# Mutations in a minibinder against adenosylcobinamide kinase

A tryptophan on a loop is the landmark of this site on adenosylcobinamide kinase from Eubacteriales. The binder is a 67-residue miniprotein. All structures and binding changes described here are computational predictions, with no measurement to confirm them.

Target sequence: MFTLVIGGAASGKSEYAESRVVRLPGRRIYLATMRPWDQECRARIARHRRLRQDKGFETLERYTDLAGAEVPAGANVLLECMSNLTANELYDPEGGGQEAVLRGVDALLARCGHLTVVTNEVFSGGTACEEDTLRYLRALARINRLLAARADTVAEVICGLPNYLKGGPLP

Starting binder sequence: LDRASRILADLLSPFFRSGSSGIRLLAATFLANAMNDEDPDPALSAEERARRIMRRFRPNLRPLRRR

A model of the two together, with the target as the first chain:
Amino acid sequence: MFTLVIGGAASGKSEYAESRVVRLPGRRIYLATMRPWDQECRARIARHRRLRQDKGFETLERYTDLAGAEVPAGANVLLECMSNLTANELYDPEGGGQEAVLRGVDALLARCGHLTVVTNEVFSGGTACEEDTLRYLRALARINRLLAARADTVAEVICGLPNYLKGGPLP
Amino acid sequence: LDRASRILADLLSPFFRSGSSGIRLLAATFLANAMNDEDPDPALSAEERARRIMRRFRPNLRPLRRR
């Protein structure tokens, strides 16, 4: 089972995604793709990790090459988020580009019980950016489209409320 | 994109043009983090939020710049 959760900043998408995963029986793996760059980032990561641990999530940090992530077979995985993973795969010297993102997702799908992926919507409302910035945003948009095609459920979260573009809420 | 992330993308554009993959990674990471901010301070305008992010971004450039 594959659920894609799409939203913007302050959309409530992360809380929505967590709420769906906690309803599932079995192990809960939070697959964290954000690198800590400064003290504020490290403090936020630590706080959110504790809050998720209280919900029964085990945190696995992996920044590139998700095919190699040591996810327990049949675990329910929450991948947060595709924006960070895409940045890492495109620009990290060890990154494998957009194709490594897709290979990683396909490997997770083969291993997970349920995969939930959180991502950002990037082009609603128009985006006038310099070409090199657009290259990143276009890559993320392409990945989102390809993931949406693979997903059983696609939920867009606005103001904390899911709008199902594909499929619907699962028990 | 939310308004703060659009402003930030404009401010980060010179760094997306960098020949350094490390600087491009830093720029993309800070933009991604802004897009994923679930708890923005409601007292700050989009402009103020973007400026605060740039103040955190710039010190991280020093280890990545060639001088």
């Amino acid at each position: 089972m594959f659920t894609l959760v799409i939203g913007g900043a302050a959309s409530g998408k992360s809380e929505y995604a967590e709420s769906r995963v906690v309803r599932l029986p079995g192990r809960r793996i939070y697959l964290a793709t954000m690198r800590p760059w400064d003290q504020e980032c490290r403090a936020r990561i630590a706080r959110h990790r504790r809050l998720r641990q209280d919900k029964g999530f085990e945190t696995l940090e992996r920044y590139t090459d998700l095919a190699g992530a040591e996810v327990p077979a049949g675990a329910n995985v929450l991948l947060e988020c595709m924006s960070n993973l895409t940045a890492n795969e495109l620009y990290d010297p060890e990154g494998g580009g957009q194709e490594a993102v897709l290979r990683g997702v396909d490997a997770l799908l083969a291993r997970c019980g349920h995969l939930t992926v959180v991502t950002n919507e990037v082009f609603s409302g128009g985006t006038a950016c310099e070409e090199d910035t657009l290259r990143y945003l276009r890559a993320l948009a392409r990945i989102n489209r390809l993931l949406a095609a693979r997903a059983d459920t696609v939920a867009e979260v606005i103001c904390g409320l899911p709008n199902y573009l594909k499929g619907g809420p699962l028990p | 994109l939310d308004r703060a992330s659009r402003i930030l993308a404009d401010l980060l554009s010179p760094f997306f043009r960098s020949g350094s993959s490390g600087i491009r990674l830093l720029a993309a990471t800070f933009l991604a983090n802004a897009m994923n901010d679930e708890d923005p301070d409601p007292a700050l305008s989009a402009e103020e939020r973007a400026r605060r992010i740039m103040r955190r971004f710039r010190p991280n450039l020093r280890p990545l710049r060639r001088r």

The binder's second helix runs past that tryptophan, target Trp37, and also meets target Ser83, Asn84, Tyr91 and Tyr136. The loop after this helix lies along the target segment from Ala9 to Ser14, while the N-terminus and the other helices add further contacts. Each design is compared with the baseline, the best design up to that point, beginning with the starting sequence.

## Arg17 to Lys

Binder Arg17, in the first helix, forms a salt bridge with target Glu130 and rests against target Asp132. With lysine in its place, predicted binding moves neither up nor down, and the baseline stands. Lysine keeps both interactions, which suggests that either positive side chain serves here.

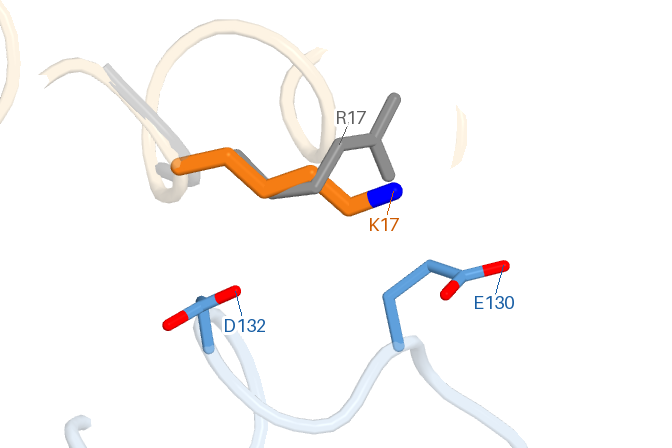
Arg17 to Lys beside target Glu130 and Asp132, with the old side chain in gray, the new one in orange and target residues in blue. Throughout, dashed lines are the polar contacts of just the one model drawn; a bond that most other predictions lack is treated as absent in the text.

## Ala34 to Ile

Binder Ala34, in the second helix, only grazes target Ala9. Predicted affinity with isoleucine shows no real departure from the baseline, so alanine stays. The larger side chain still only skims Ala9 and probably buries little extra surface. Nearby, binder Asn33 and Asn36 lose hydrogen bonds to target Asn84 and Lys13, respectively, at no evident cost.

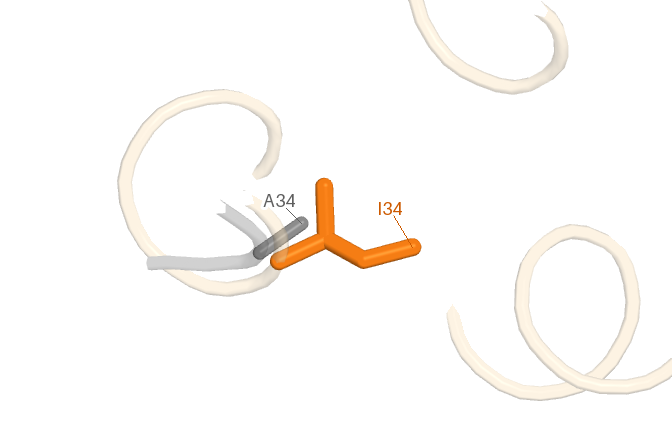
Ala34 to Ile, with no target residue near enough to be drawn.

## Leu1 to Met

Leu1, at the binder's N-terminus, lies against the hydrophobic target residues Val122 and Leu137. The predicted effect of methionine on binding is favorable, and this design becomes the baseline. Met1 touches the same residues, so the contacts alone do not explain the gain. Its longer, flexible, unbranched chain may fit the patch more closely.

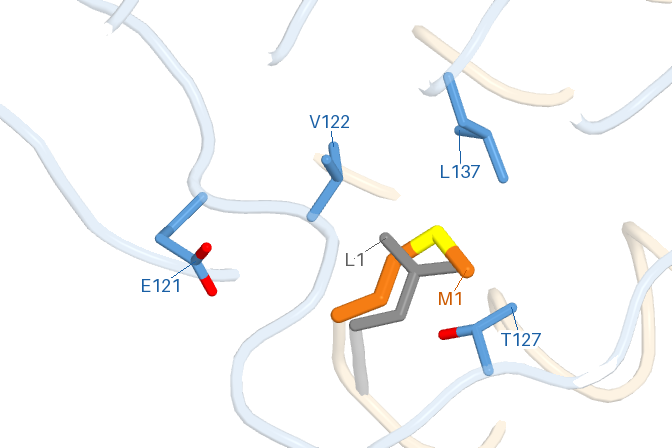
Leu1 to Met among target Glu121, Val122, Thr127 and Leu137.

## Ala32 to Val

Binder Ala32, in the second helix, sits against target Ser83 and Asn84. The mutation to valine leaves computed binding about level and is not kept. Valine holds the same partners, while neighboring contacts lapse, including that of binder Ala28 with target Ala87. The site seems to tolerate a little extra bulk without rewarding it.

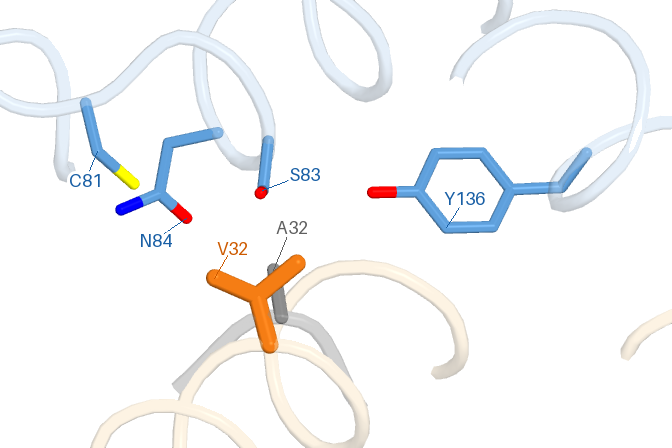
Ala32 to Val with target Cys81, Ser83, Asn84 and Tyr136.

## Leu31 to Met

Binder Leu31, in the second helix, leans on target Tyr136. With methionine, predicted affinity declines from the baseline, and leucine is retained. Met31 still reaches Tyr136, but binder Ala28 no longer does, and the salt bridge from binder Arg17 moves from target Glu130 to Asp132. The branched shape of leucine may better support the packing around the tyrosine ring.

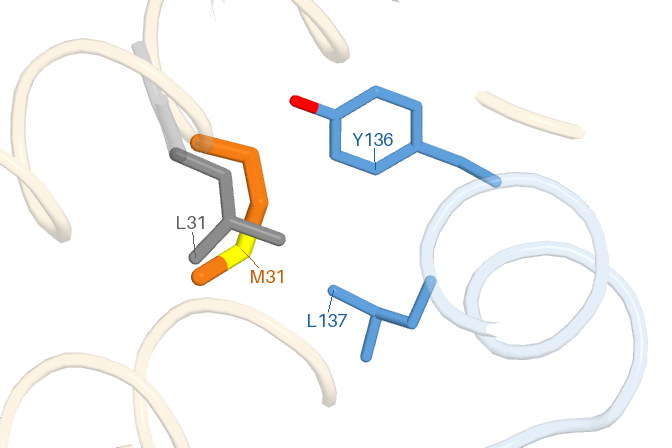
Leu31 to Met beside target Tyr136 and Leu137.

## Asp39 to Gln

Binder Asp39, in the loop after the second helix, makes no lasting contact with the target. The modelled effect of glutamine on binding is neutral, and the baseline is unchanged. Glutamine finds no stable partner either, so the negative charge at this position appears to matter little.

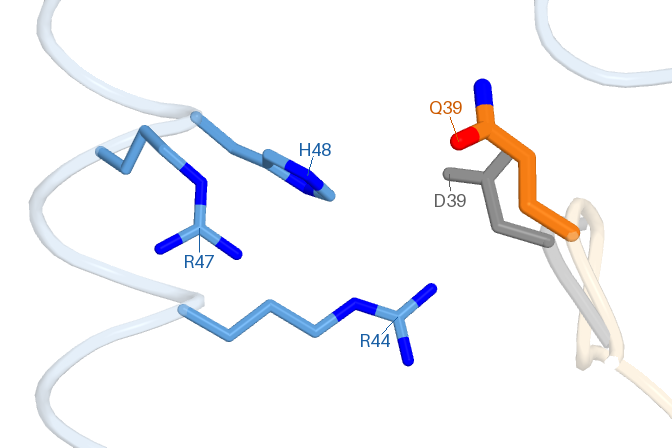
Asp39 to Gln with target Arg44, Arg47 and His48.

## Asn60 to Lys

Binder Asn60, in the third helix, brushes target Trp37 and Asp38. Lysine gives no clear shift in predicted binding and is not adopted. It settles against both residues but forms no salt bridge with Asp38, and elsewhere binder Arg17 loses its salt bridge to target Glu130. The added packing may be too peripheral to count, or may be offset by such losses.

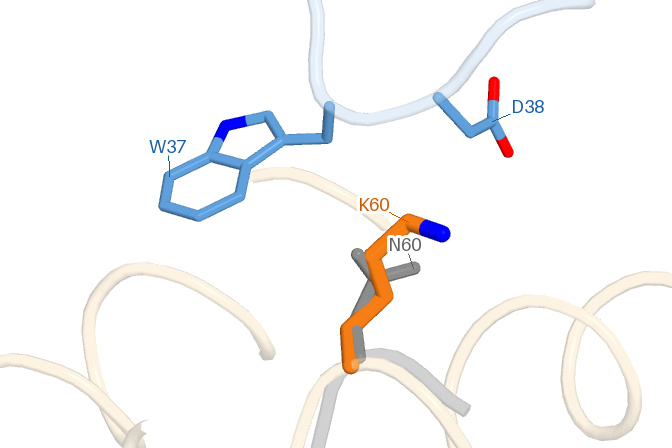
Asn60 to Lys beside target Trp37 and Asp38.

## Ala32 to His

This mutation puts an imidazole ring where the methyl group of binder Ala32 meets target Ser83 and Asn84. Predicted affinity falls far below the baseline, so alanine remains. Histidine touches Ser83 and both packs against and hydrogen-bonds to target Tyr136, but it loses Asn84. Binder Asn33 also loses its hydrogen bond to Asn84, and binder Asp10 comes close to the like charge of target Glu130. The ring is probably too large for this space and disturbs the seating of the helix.

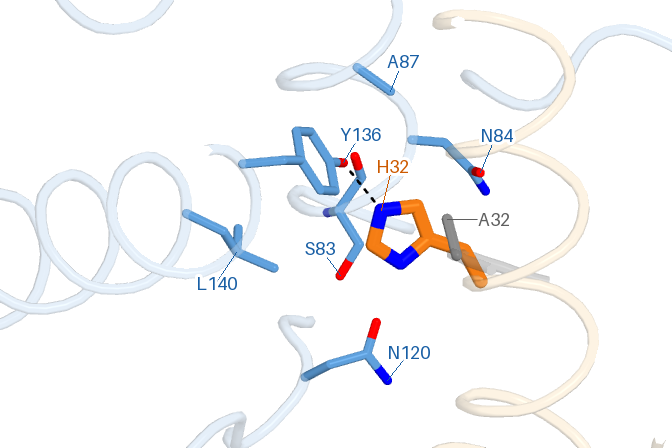
Ala32 to His among target Ser83, Asn84, Ala87, Asn120, Tyr136 and Leu140.

## Met1 to Gln

Binder Met1 covers target Val122 and Leu137, and glutamine offers similar length with a polar end. The predicted direction of binding is downward, and methionine stays. Gln1 leaves both residues and only grazes target Phe123. New contacts from binder Arg6 and Ser13 do not compensate, suggesting that the patch needs a nonpolar partner.

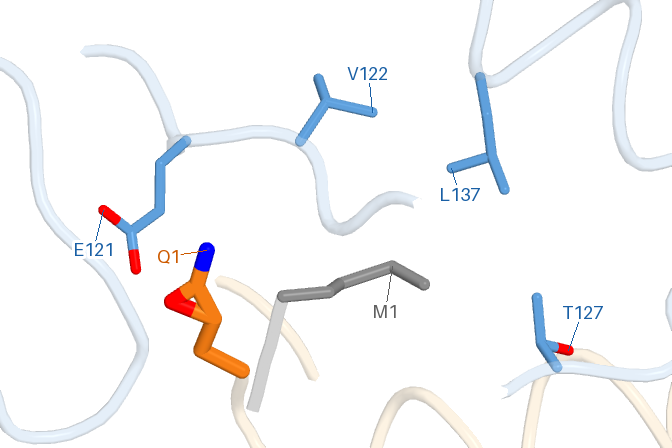
Met1 to Gln with target Glu121, Val122, Thr127 and Leu137.

## Met1 to Ile

Here binder Met1, on the same Val122 and Leu137 patch of the target, becomes a shorter hydrophobic residue that branches near the backbone. Computed affinity drops relative to the baseline, which keeps Met1. Isoleucine retains Val122 but misses Leu137, and binder Phe16 trades target Tyr136 for Tyr91. Reach and shape therefore seem to matter alongside hydrophobicity.

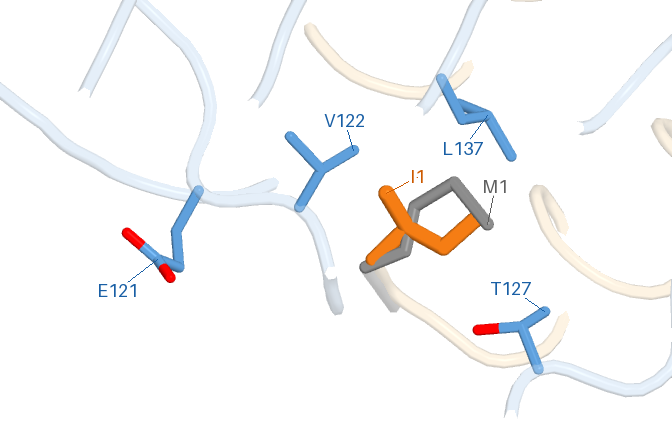
Met1 to Ile with target Glu121, Val122, Thr127 and Leu137.

## Thr29 to Ser

Binder Thr29, in the second helix, rests against target Trp37, and serine keeps its hydroxyl without the methyl group. The effect on binding is predicted to be favorable, and Ser29 joins Met1 in the baseline. Serine maintains the packing and adds a hydrogen bond to Trp37. Binder Leu25 now reaches target Arg35, and binder Asn33 gains a backbone hydrogen bond to target Arg44. Removing the methyl plausibly frees the hydroxyl to turn toward the tryptophan and lets the helix settle closer.

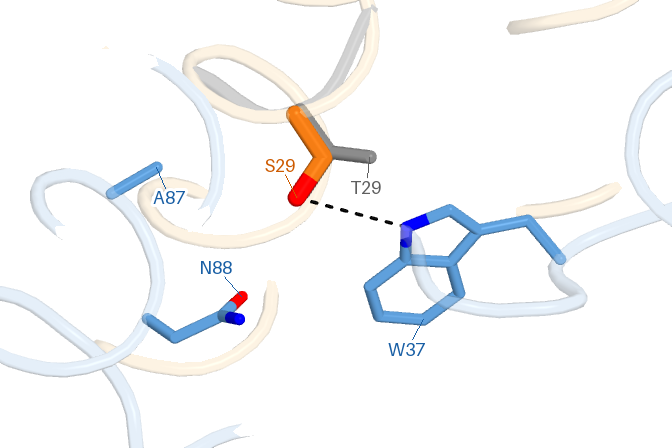
Thr29 to Ser beside target Trp37, Ala87 and Asn88.

## Asp2 to Phe

Binder Asp2, in the N-terminal loop, touches target Ala9. With phenylalanine, predicted binding moves sharply downward, and the mutation is discarded. The variant cannot be placed reliably on the target, so its contacts are unknown. A large aromatic ring in place of a small acid might disrupt the N-terminus, but this is conjecture.

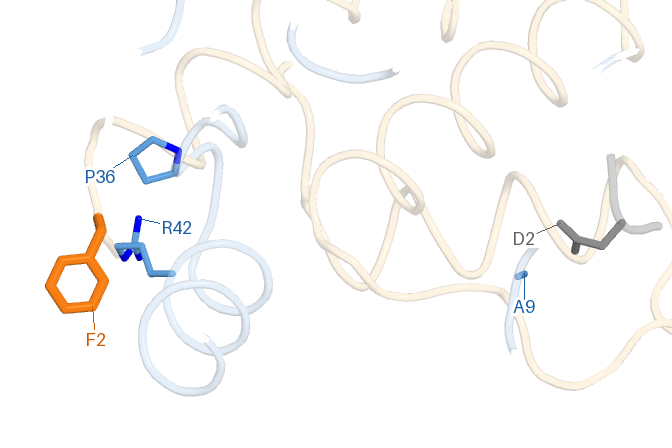
Asp2 to Phe, with the variant superimposed on the earlier design's pose and target Ala9, Pro36 and Arg42 drawn.

## Asn60 to Glu

Glutamate introduces a negative charge where binder Asn60 lightly touches target Trp37 and Asp38. Expected affinity stays about the same as the baseline, which is retained. Glu60 has no persistent target contact, and gains elsewhere, such as binder Pro63 meeting Trp37, come with losses. Since neither charge makes a clear difference, position 60 probably contributes little.

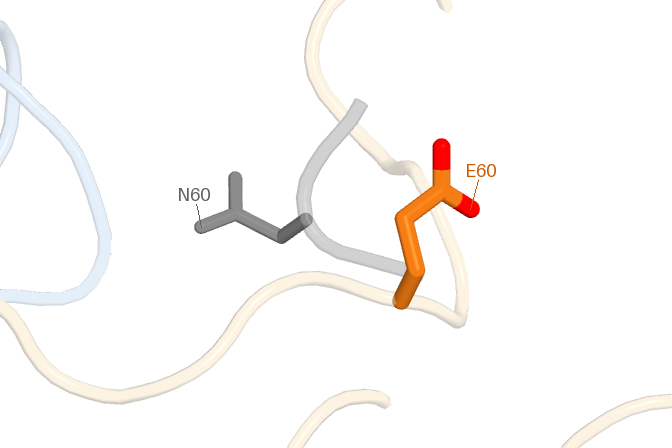
Asn60 to Glu, with the old binder superimposed on the new pose and no target residue near enough to be drawn.

## Ala32 to Ser

Serine adds a hydroxyl to binder Ala32, which faces the polar target residues Ser83 and Asn84. The computed effect on binding is neutral, so alanine is kept. Ser32 hydrogen-bonds to both residues, while binder Asn36 loses contact with target Cys81 and binder Glu38 loses its salt bridge to target Lys13. The new bonds may only repay these losses and the cost of stripping water from the hydroxyl.

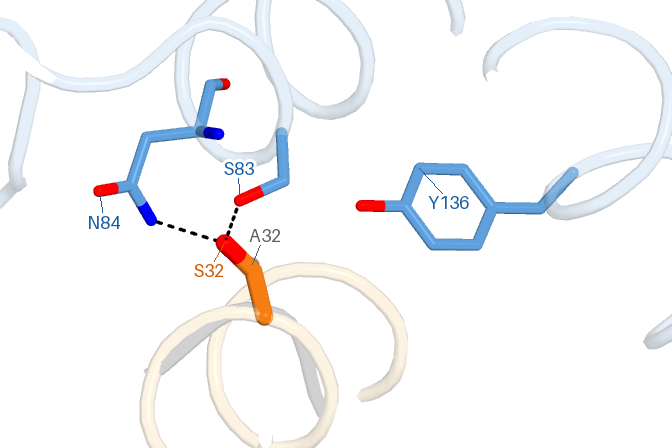
Ala32 to Ser with target Ser83, Asn84 and Tyr136.

## Leu25 to Ala

Binder Leu25, early in the second helix, spans target Arg35, Trp37, Tyr91 and Asp92. Shortening it to alanine has a detrimental effect on predicted binding, and leucine stays. Ala25 still touches Trp37 and Tyr91 but falls short of Arg35 and Asp92. The larger side chain likely helps by filling the space between these two parts of the target.

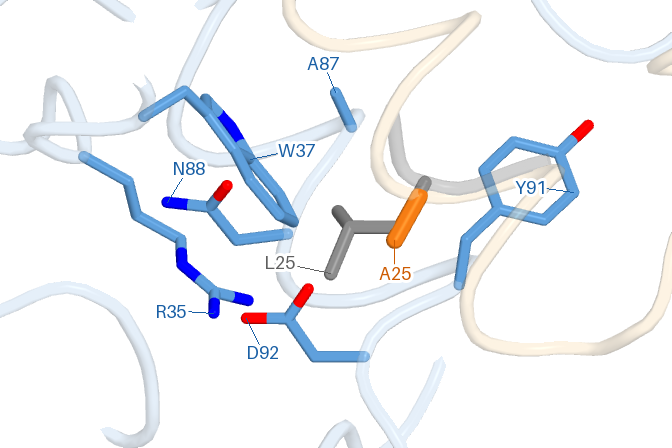
Leu25 to Ala among target Arg35, Trp37, Ala87, Asn88, Tyr91 and Asp92.

## Asp37 to Tyr

Binder Asp37, just past the second helix, shares a backbone-to-backbone hydrogen bond with target Ala10. Tyrosine sends predicted binding steeply downward, and the baseline stands. Tyr37 loses that bond and only brushes target Arg44. The binder also shifts position, separating its Asp2 from target Ala9 and its Asn36 from target Cys81. The bulky ring probably prevents the loop from seating, and the loss of negative charge near Arg44 may contribute.

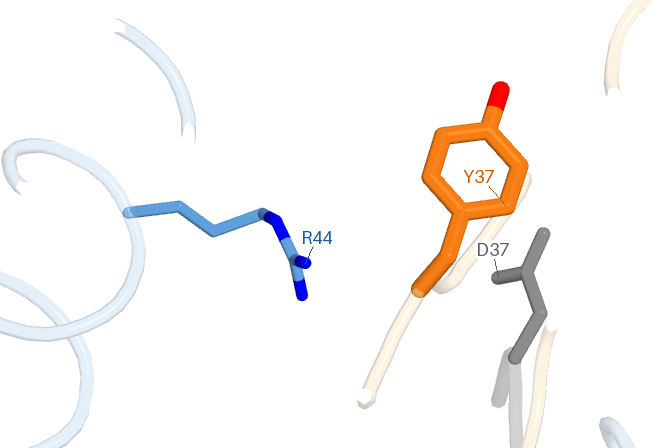
Asp37 to Tyr beside target Arg44.

## The final design: Leu1 to Met and Thr29 to Ser

The best design overall carries Leu1 to Met and Thr29 to Ser. Its predicted binding is far better than that of the starting sequence, and its interface is modelled with confidence.

Final binder sequence: MDRASRILADLLSPFFRSGSSGIRLLAASFLANAMNDEDPDPALSAEERARRIMRRFRPNLRPLRRR

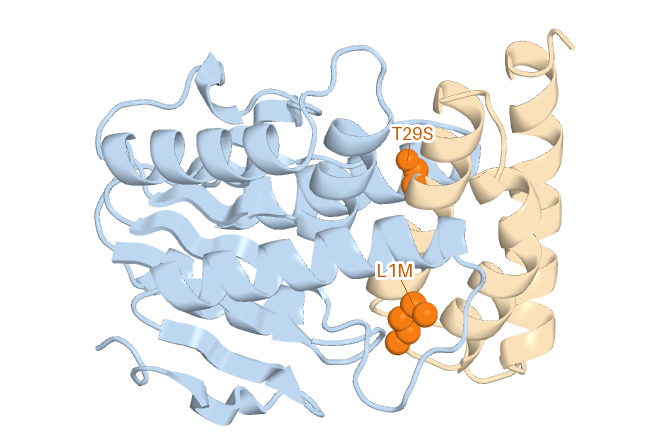
The whole final complex, with the target in pale blue, the binder in pale orange and the mutated side chains, Met1 and Ser29, as orange spheres.

## What this target wants from a binder

The predictions favor a closely seated second helix with side chains sized to the available space. Around target Trp37, this means leucine rather than alanine at binder position 25 and a small hydrogen-bonding serine at 29. Against target Tyr136, leucine at 31 is preferred to methionine. Position 32, facing target Ser83 and Asn84, should stay small: alanine, serine and valine fare about equally.

Beyond the helix, the predictions favor a long, flexible, nonpolar methionine at position 1 for target Val122 and Leu137, and the retention of aspartate at 2 and 37. Binder Phe16, Asn33, Met35, Asn36, Glu38 and Arg56 also carry the modelled interface, although no mutation tests them. The substitutions tried at binder positions 17, 34, 39 and 60 make little difference.

The changes to avoid, according to the predictions, are glutamine or isoleucine at position 1, truncation at 25 and, above all, bulky rings at 2, 32 and 37.